# Minibinder replacements at a CheB-type methylesterase interface

The target is the CheB-type methylesterase domain of protein-glutamate methylesterase/protein-glutamine glutaminase 2 from *Carboxydothermus hydrogenoformans*.

Target sequence: PDTSFKKLILIGVSTGGPKALMEIIPRLPGNLDASVVIIQHMPEKFTASFAARLNNYSELYVKEAEDGESLERGKVLVARGGINLKLERKLGINVVRVRYTPLPRETIYWPSVDVAFRSALTVIEPHRIIAVLLTGMGDDGAQAMVEIKQKGGYTIAESEETAVVWGMPREAIERGGASEILPVYQIADRIVELVR

Starting binder sequence: SEEQDEEDLEELYYAAFAILKEYAKVRSLKKALDKYKKKIEEIGEKNPKLRELVDDLLDYVEREAALGLFSPKVEQAVEVTIHRIFQKWIDKNR

All structures and binding effects are computed rather than measured, and may be mistaken.

## Around target Met137 and Thr15

Candidate 1 carries E75Q in binder helix 4 and scores level with the starting design, which remains the reference. Both side chains rest against target Met137, suggesting that this contact does not need a negative charge.

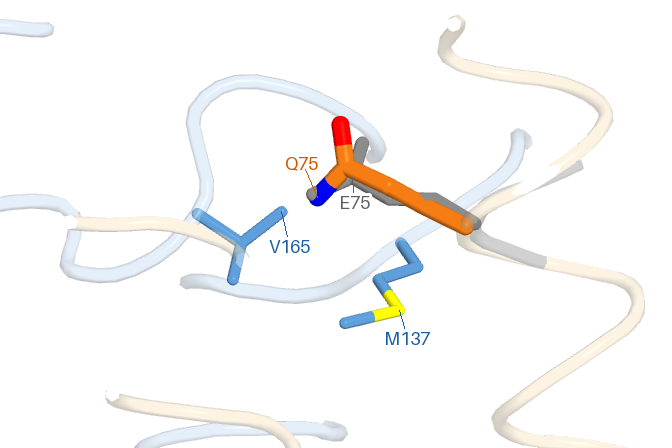
E75Q, with the old side chain in gray, the new one in orange and target Met137 and Val165 in blue. Here and below, any dashes link polar atoms that lie close in one sampled model; a bond that most other predictions lack is treated as absent in the text.

Candidate 2 combines F17I and L20H in helix 1 with Q87S in helix 4, for a large predicted loss. Ile17 only grazes target Thr15, while His20 exchanges leucine's contact with target Met137 for a hydrogen bond to Thr15. The short Ser87 loses glutamine's hydrogen bonds to target Glu44. These effects cannot be separated.

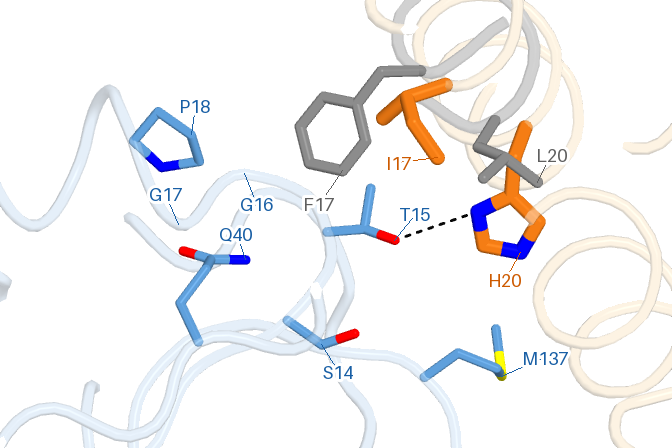
F17I and L20H beside target Thr15, Pro18 and Met137.

## Along binder helix 1

Candidate 3 introduces E6F and scores slightly above the reference. Glu6 has no persistent target contact, whereas Phe6 lies against target Lys45, Phe46 and Ser49. The ring plausibly extends the nonpolar surface buried around Phe46. This candidate becomes the reference.

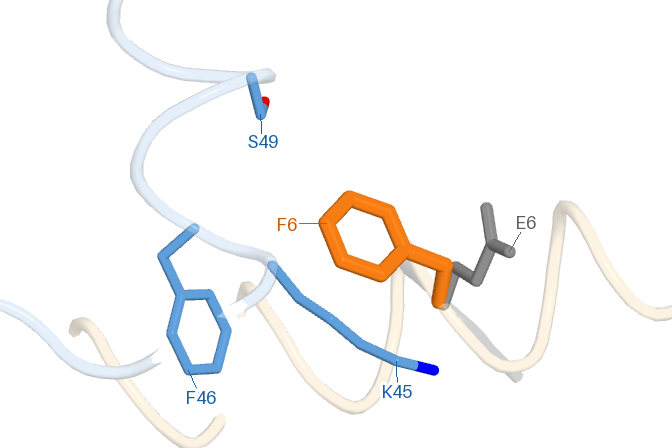
E6F with target Lys45, Phe46 and Ser49.

With K21I, A24V and E75Q in candidate 4, the modelled interaction gets stronger, and all three are carried forward. Binder residue 21 still meets target Val164, residue 24 still brushes target Met137, Val164 and Val165, and residue 75 stays on Met137. Greater hydrophobicity may suit this nonpolar patch, but the nearly unchanged contacts do not explain the gain.

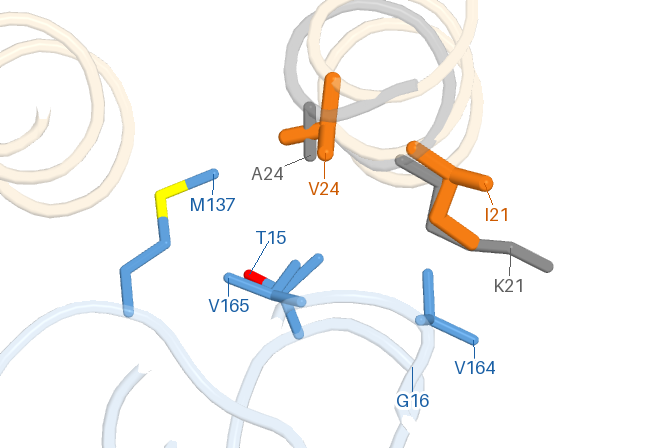
K21I and A24V near target Met137, Val164 and Val165.

Candidate 5 pairs F17D with T81S in helix 4, gives a predicted gain and becomes the reference. Asp17 gives up phenylalanine's contacts with target Thr15, Gly16 and Pro18, and residue 81 has no lasting target contact in either form. Meanwhile, binder Glu79 gains a hydrogen bond to the Thr15 backbone, and binder Gln76 settles against target Ile108 and Tyr109. Removing the ring may let helix 4 seat better, although neither replacement is tested alone.

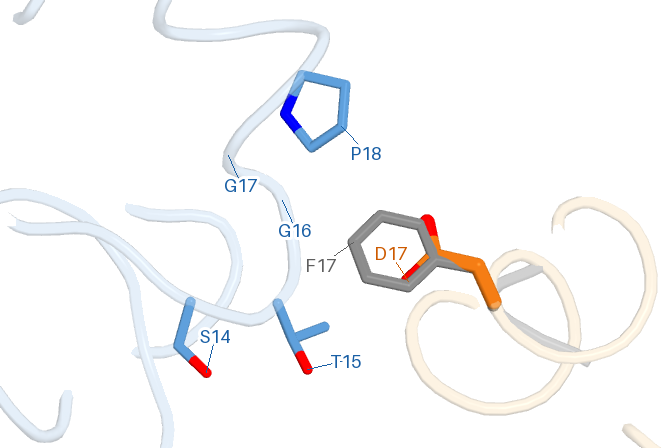
F17D beside the target segment from Ser14 to Pro18.

## Around target His41 to Phe46

Candidate 6, with V80L and I90F in helix 4, shows no clear predicted change and is not kept. Leu80 adds target Ile108 to valine's contact with target Tyr109, and Phe90 covers the same target residues as isoleucine, Glu44 to Phe46. Any benefit of the added bulk may be offset as binder Gln76 loses packing and binder Gln87 loses its bond to the Glu44 backbone.

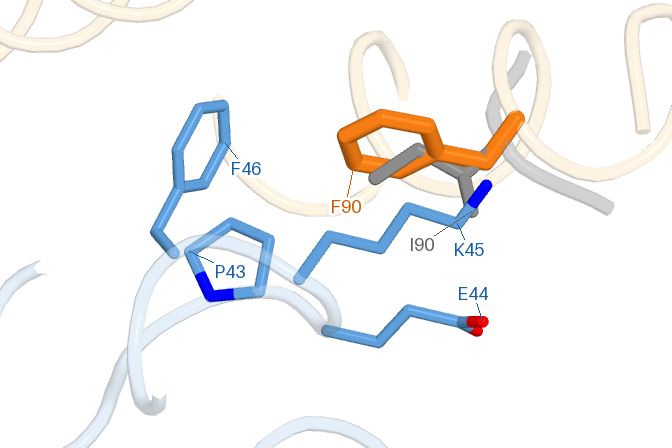
I90F with target Glu44, Lys45 and Phe46.

Y13F and I21K, both in helix 1, leave candidate 7 scoring about the same as the reference, which stands. Phe13 preserves the contacts with target Met42, Pro43 and Phe46, so the tyrosine hydroxyl appears dispensable. Lys21 still reaches target Val164, probably through its aliphatic stem, arguing against a specific need for isoleucine.

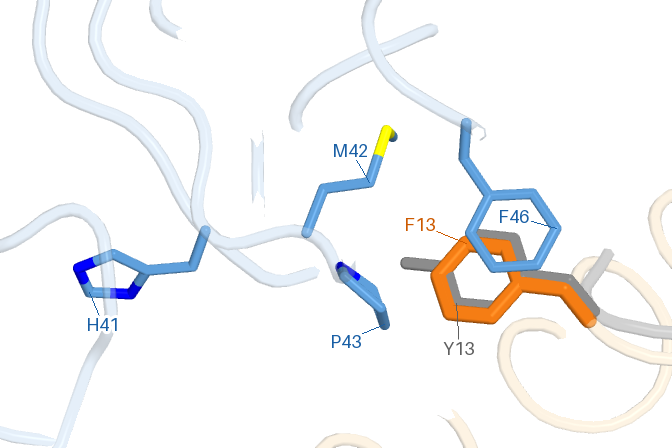
Y13F with target Met42, Pro43 and Phe46.

Candidate 8 carries Y14L in helix 1 with H83M and Q87F in helix 4, and scores below the reference. Leu14 loses tyrosine's glancing contacts with target Pro18, Met42 and Phe50. Met83 keeps target His41 and Pro43 and adds Tyr109. Phe87 lies against target Gly82 and Trp110 but cannot reproduce glutamine's hydrogen bonds to target Glu44, one possible source of the loss.

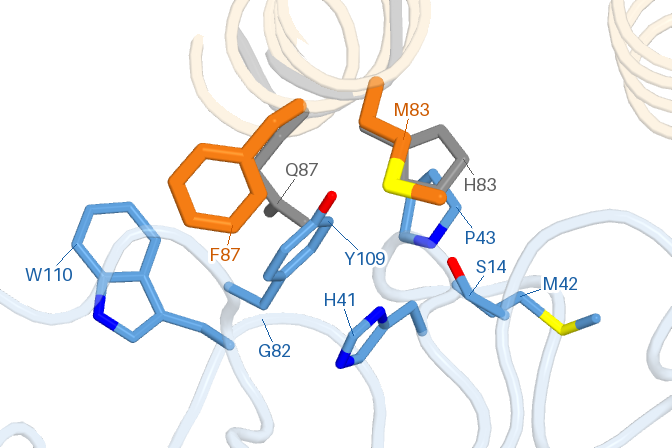
H83M and Q87F among target His41, Pro43, Gly82, Tyr109 and Trp110.

## Between target Tyr109 and Met137

The modelled interaction gets weaker in candidate 9, which combines Y14I, L20I and Q76H. In helix 1, Ile14 loses tyrosine's light contacts, and Ile20 sits more loosely on target Met137 than leucine does. In helix 4, His76 retains the hydrogen bond to target Tyr109. Binder Glu79, however, loses its bonds to target Ser14 and the Thr15 backbone, so part of the cost may be indirect.

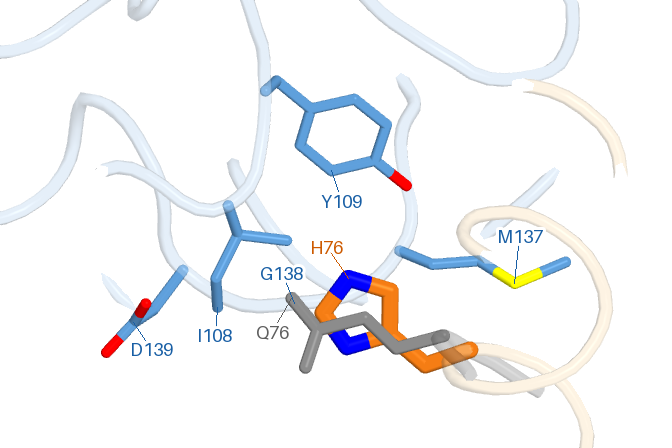
Q76H with target Tyr109, Met137 and Gly138.

Candidate 10 makes R51K in helix 3 and Q76S, scores about level and is set aside. Neither side chain at position 51 engages the target. Ser76 sheds glutamine's packing against target Ile108 and Tyr109 but keeps the Tyr109 hydrogen bond, so a small polar residue seems adequate here.

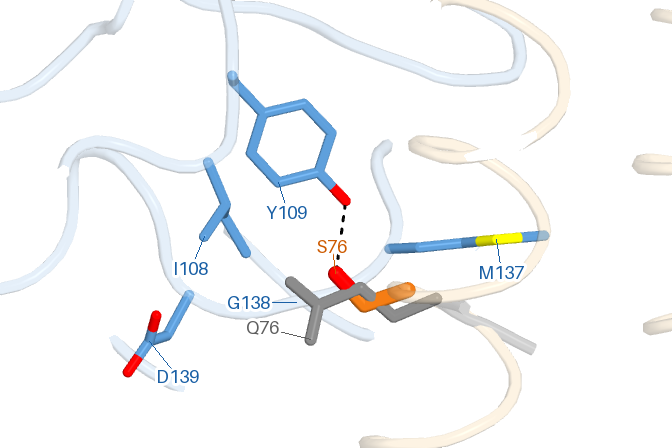
Q76S near target Ile108 and Tyr109.

## The Glu44 and Met137 flanks of the target

Candidate 11 places Q75S, Q87N and I90K in helix 4, giving a predicted loss. Ser75 maintains contact with target Met137, while Asn87 keeps the bond to the backbone of target Glu44 but not to its side chain. Lys90 forms a salt bridge with Glu44 and loses isoleucine's contact with target Phe46. The new charge pair may not repay the packing lost here and at binder Phe6 and Leu20.

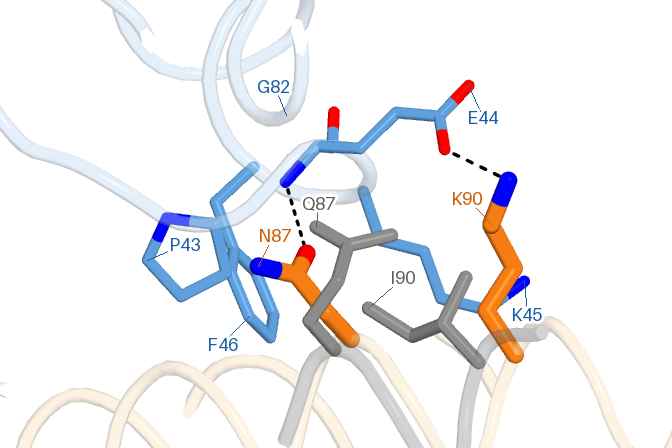
I90K and Q87N beside target Pro43, Glu44, Lys45 and Phe46.

L20N alone, in candidate 12, leaves the modelled interaction essentially unchanged, and the reference keeps leucine. Asn20 merely skims target Thr15 and Met137, and binder Glu79 loses its bond to target Ser14. Leucine's closer fit against Met137 therefore seems to contribute little by itself.

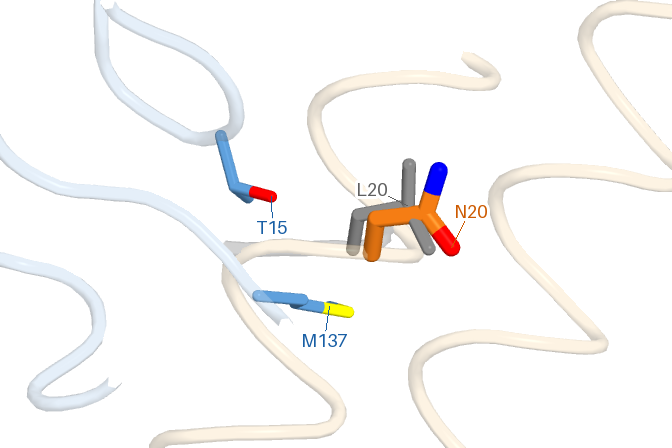
L20N with target Thr15 and Met137.

Candidate 13 isolates Q87N and scores on a par with the reference, without displacing it. The shorter amide loses the bond to the side chain of target Glu44, retains the backbone bond and contacts target Pro43. The loss in candidate 11 thus probably involves its other replacements or their combination.

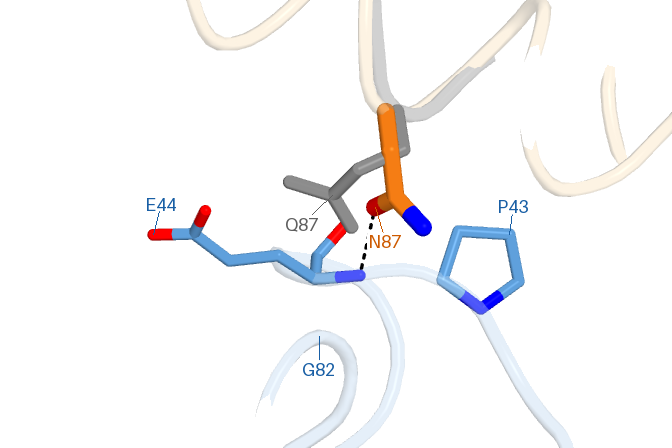
Q87N near target Pro43, Glu44 and Gly82.

## The binder periphery

Candidate 14 combines V26T at the end of helix 1, R27K in the adjoining loop and K88E in helix 4, with neither a predicted gain nor a loss. None of these positions holds a target contact before or after, which may explain why even a charge reversal is tolerated. The replacements are not retained.

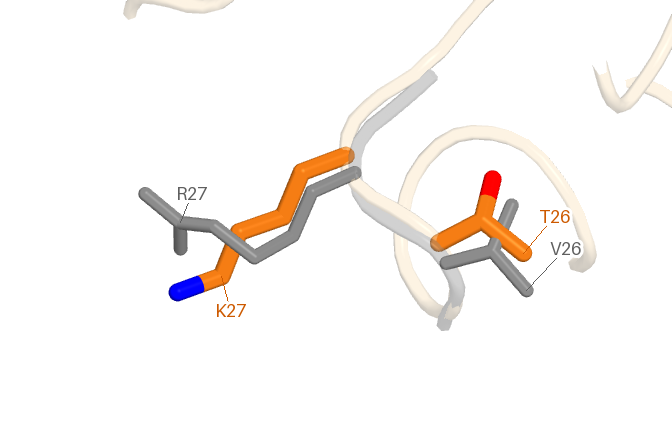
V26T and R27K, with no target residue close enough to be drawn.

## The polar center and its nonpolar margins

With R27K, Q76S and E79R, candidate 15 scores below the reference. In helix 4, Glu79 hydrogen-bonds to the side chains of target Ser14, Thr15 and Tyr109 and to the Thr15 backbone. Arg79 keeps the first two bonds and reaches the backbone of target His41, but neither it nor Ser76 bonds to Tyr109. Lys27 stays clear of the target. Because R27K and Q76S each appear in neutral candidates, E79R is the likeliest cause, as it puts a bulky donor in a site that seems to suit an acceptor.

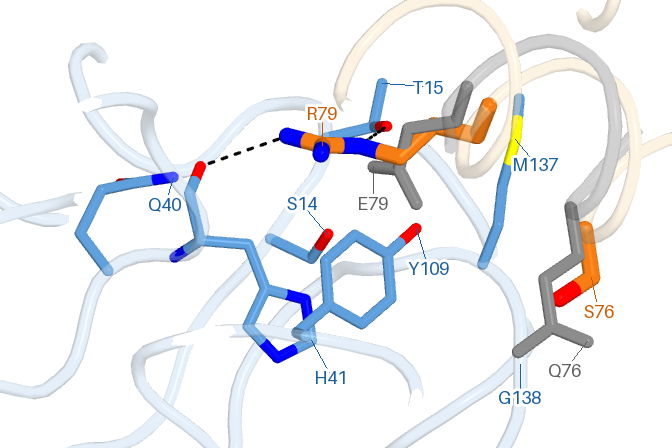
E79R and Q76S among target Ser14, Thr15, His41 and Tyr109.

Candidate 16 carries E64Y in helix 3 and Q76L, and the modelled interaction holds steady, so neither is kept. Position 64 remains outside the interface. Leu76 cannot form glutamine's hydrogen bond but nestles against target Tyr109, Met137 and Gly138, suggesting that nonpolar contact serves about as well.

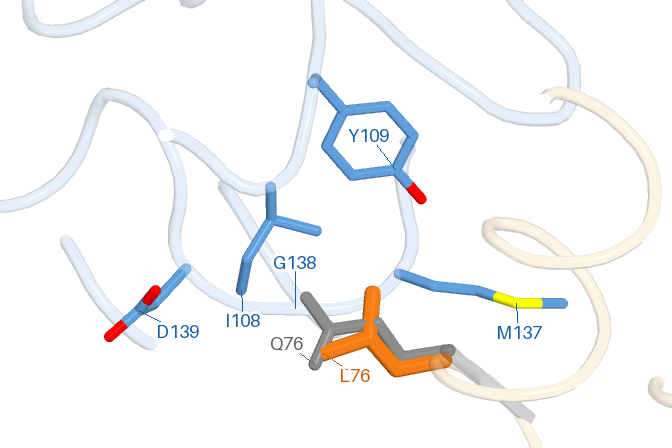
Q76L with target Tyr109, Met137 and Gly138.

F6E and Q75W give candidate 17 a predicted loss. Glu6 only grazes target Lys45, forfeiting the ring's contacts with target Phe46 and Ser49. Trp75 keeps target Met137 and reaches target Val165, which binder Val24 no longer contacts. The result agrees with the slight benefit of Phe6 in candidate 3, though tryptophan may add its own cost.

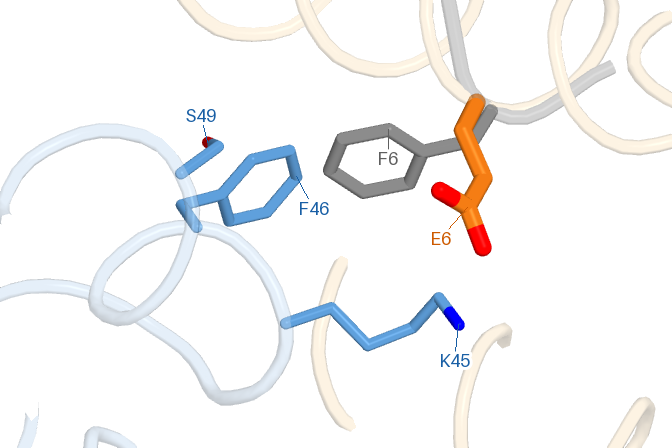
F6E beside target Lys45, Phe46 and Ser49.

## The whole interface

Candidate 5 is the best design overall, carrying E6F, F17D, K21I, A24V, E75Q and T81S. It scores far above the starting design, and its interface is predicted with confidence.

Final binder sequence: SEEQDFEDLEELYYAADAILIEYVKVRSLKKALDKYKKKIEEIGEKNPKLRELVDDLLDYVEREAALGLFSPKVQQAVEVSIHRIFQKWIDKNR

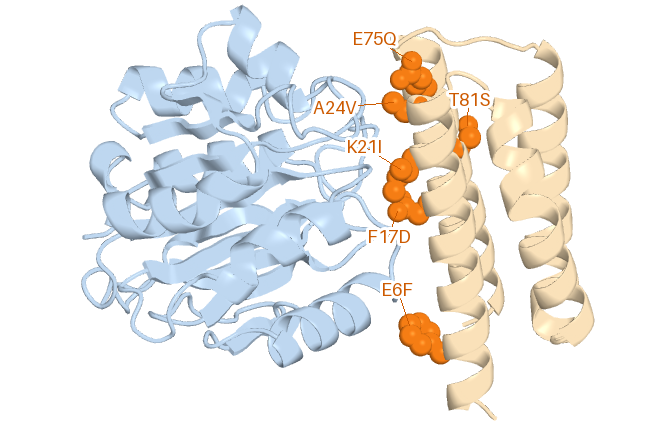
The final complex, with the target in pale blue, the binder in pale orange and side chains that differ from the start as orange spheres.

The predictions favor a polar center flanked by nonpolar contacts from binder helices 1 and 4. At the center, they favor a carboxylate at binder position 79, facing target Ser14, Thr15 and Tyr109. Around target Pro43 and Phe46, the best model has aromatic rings at binder positions 6, 13 and 86, histidine at 83 and a hydrophobic residue at 90, with an amide at 87 bonding to the backbone of target Glu44.

On the other flank, binder Ile21, Val24 and Gln75 are favored as a group, as are Asp17 and Ser81. Binder positions 20 and 76 accept both polar and nonpolar side chains. The predictions slightly disfavor glutamate at 6 and, on evidence from combined replacements only, caution against arginine at 79 or removing the amide at 87. An added contact or salt bridge does not by itself ensure a predicted gain.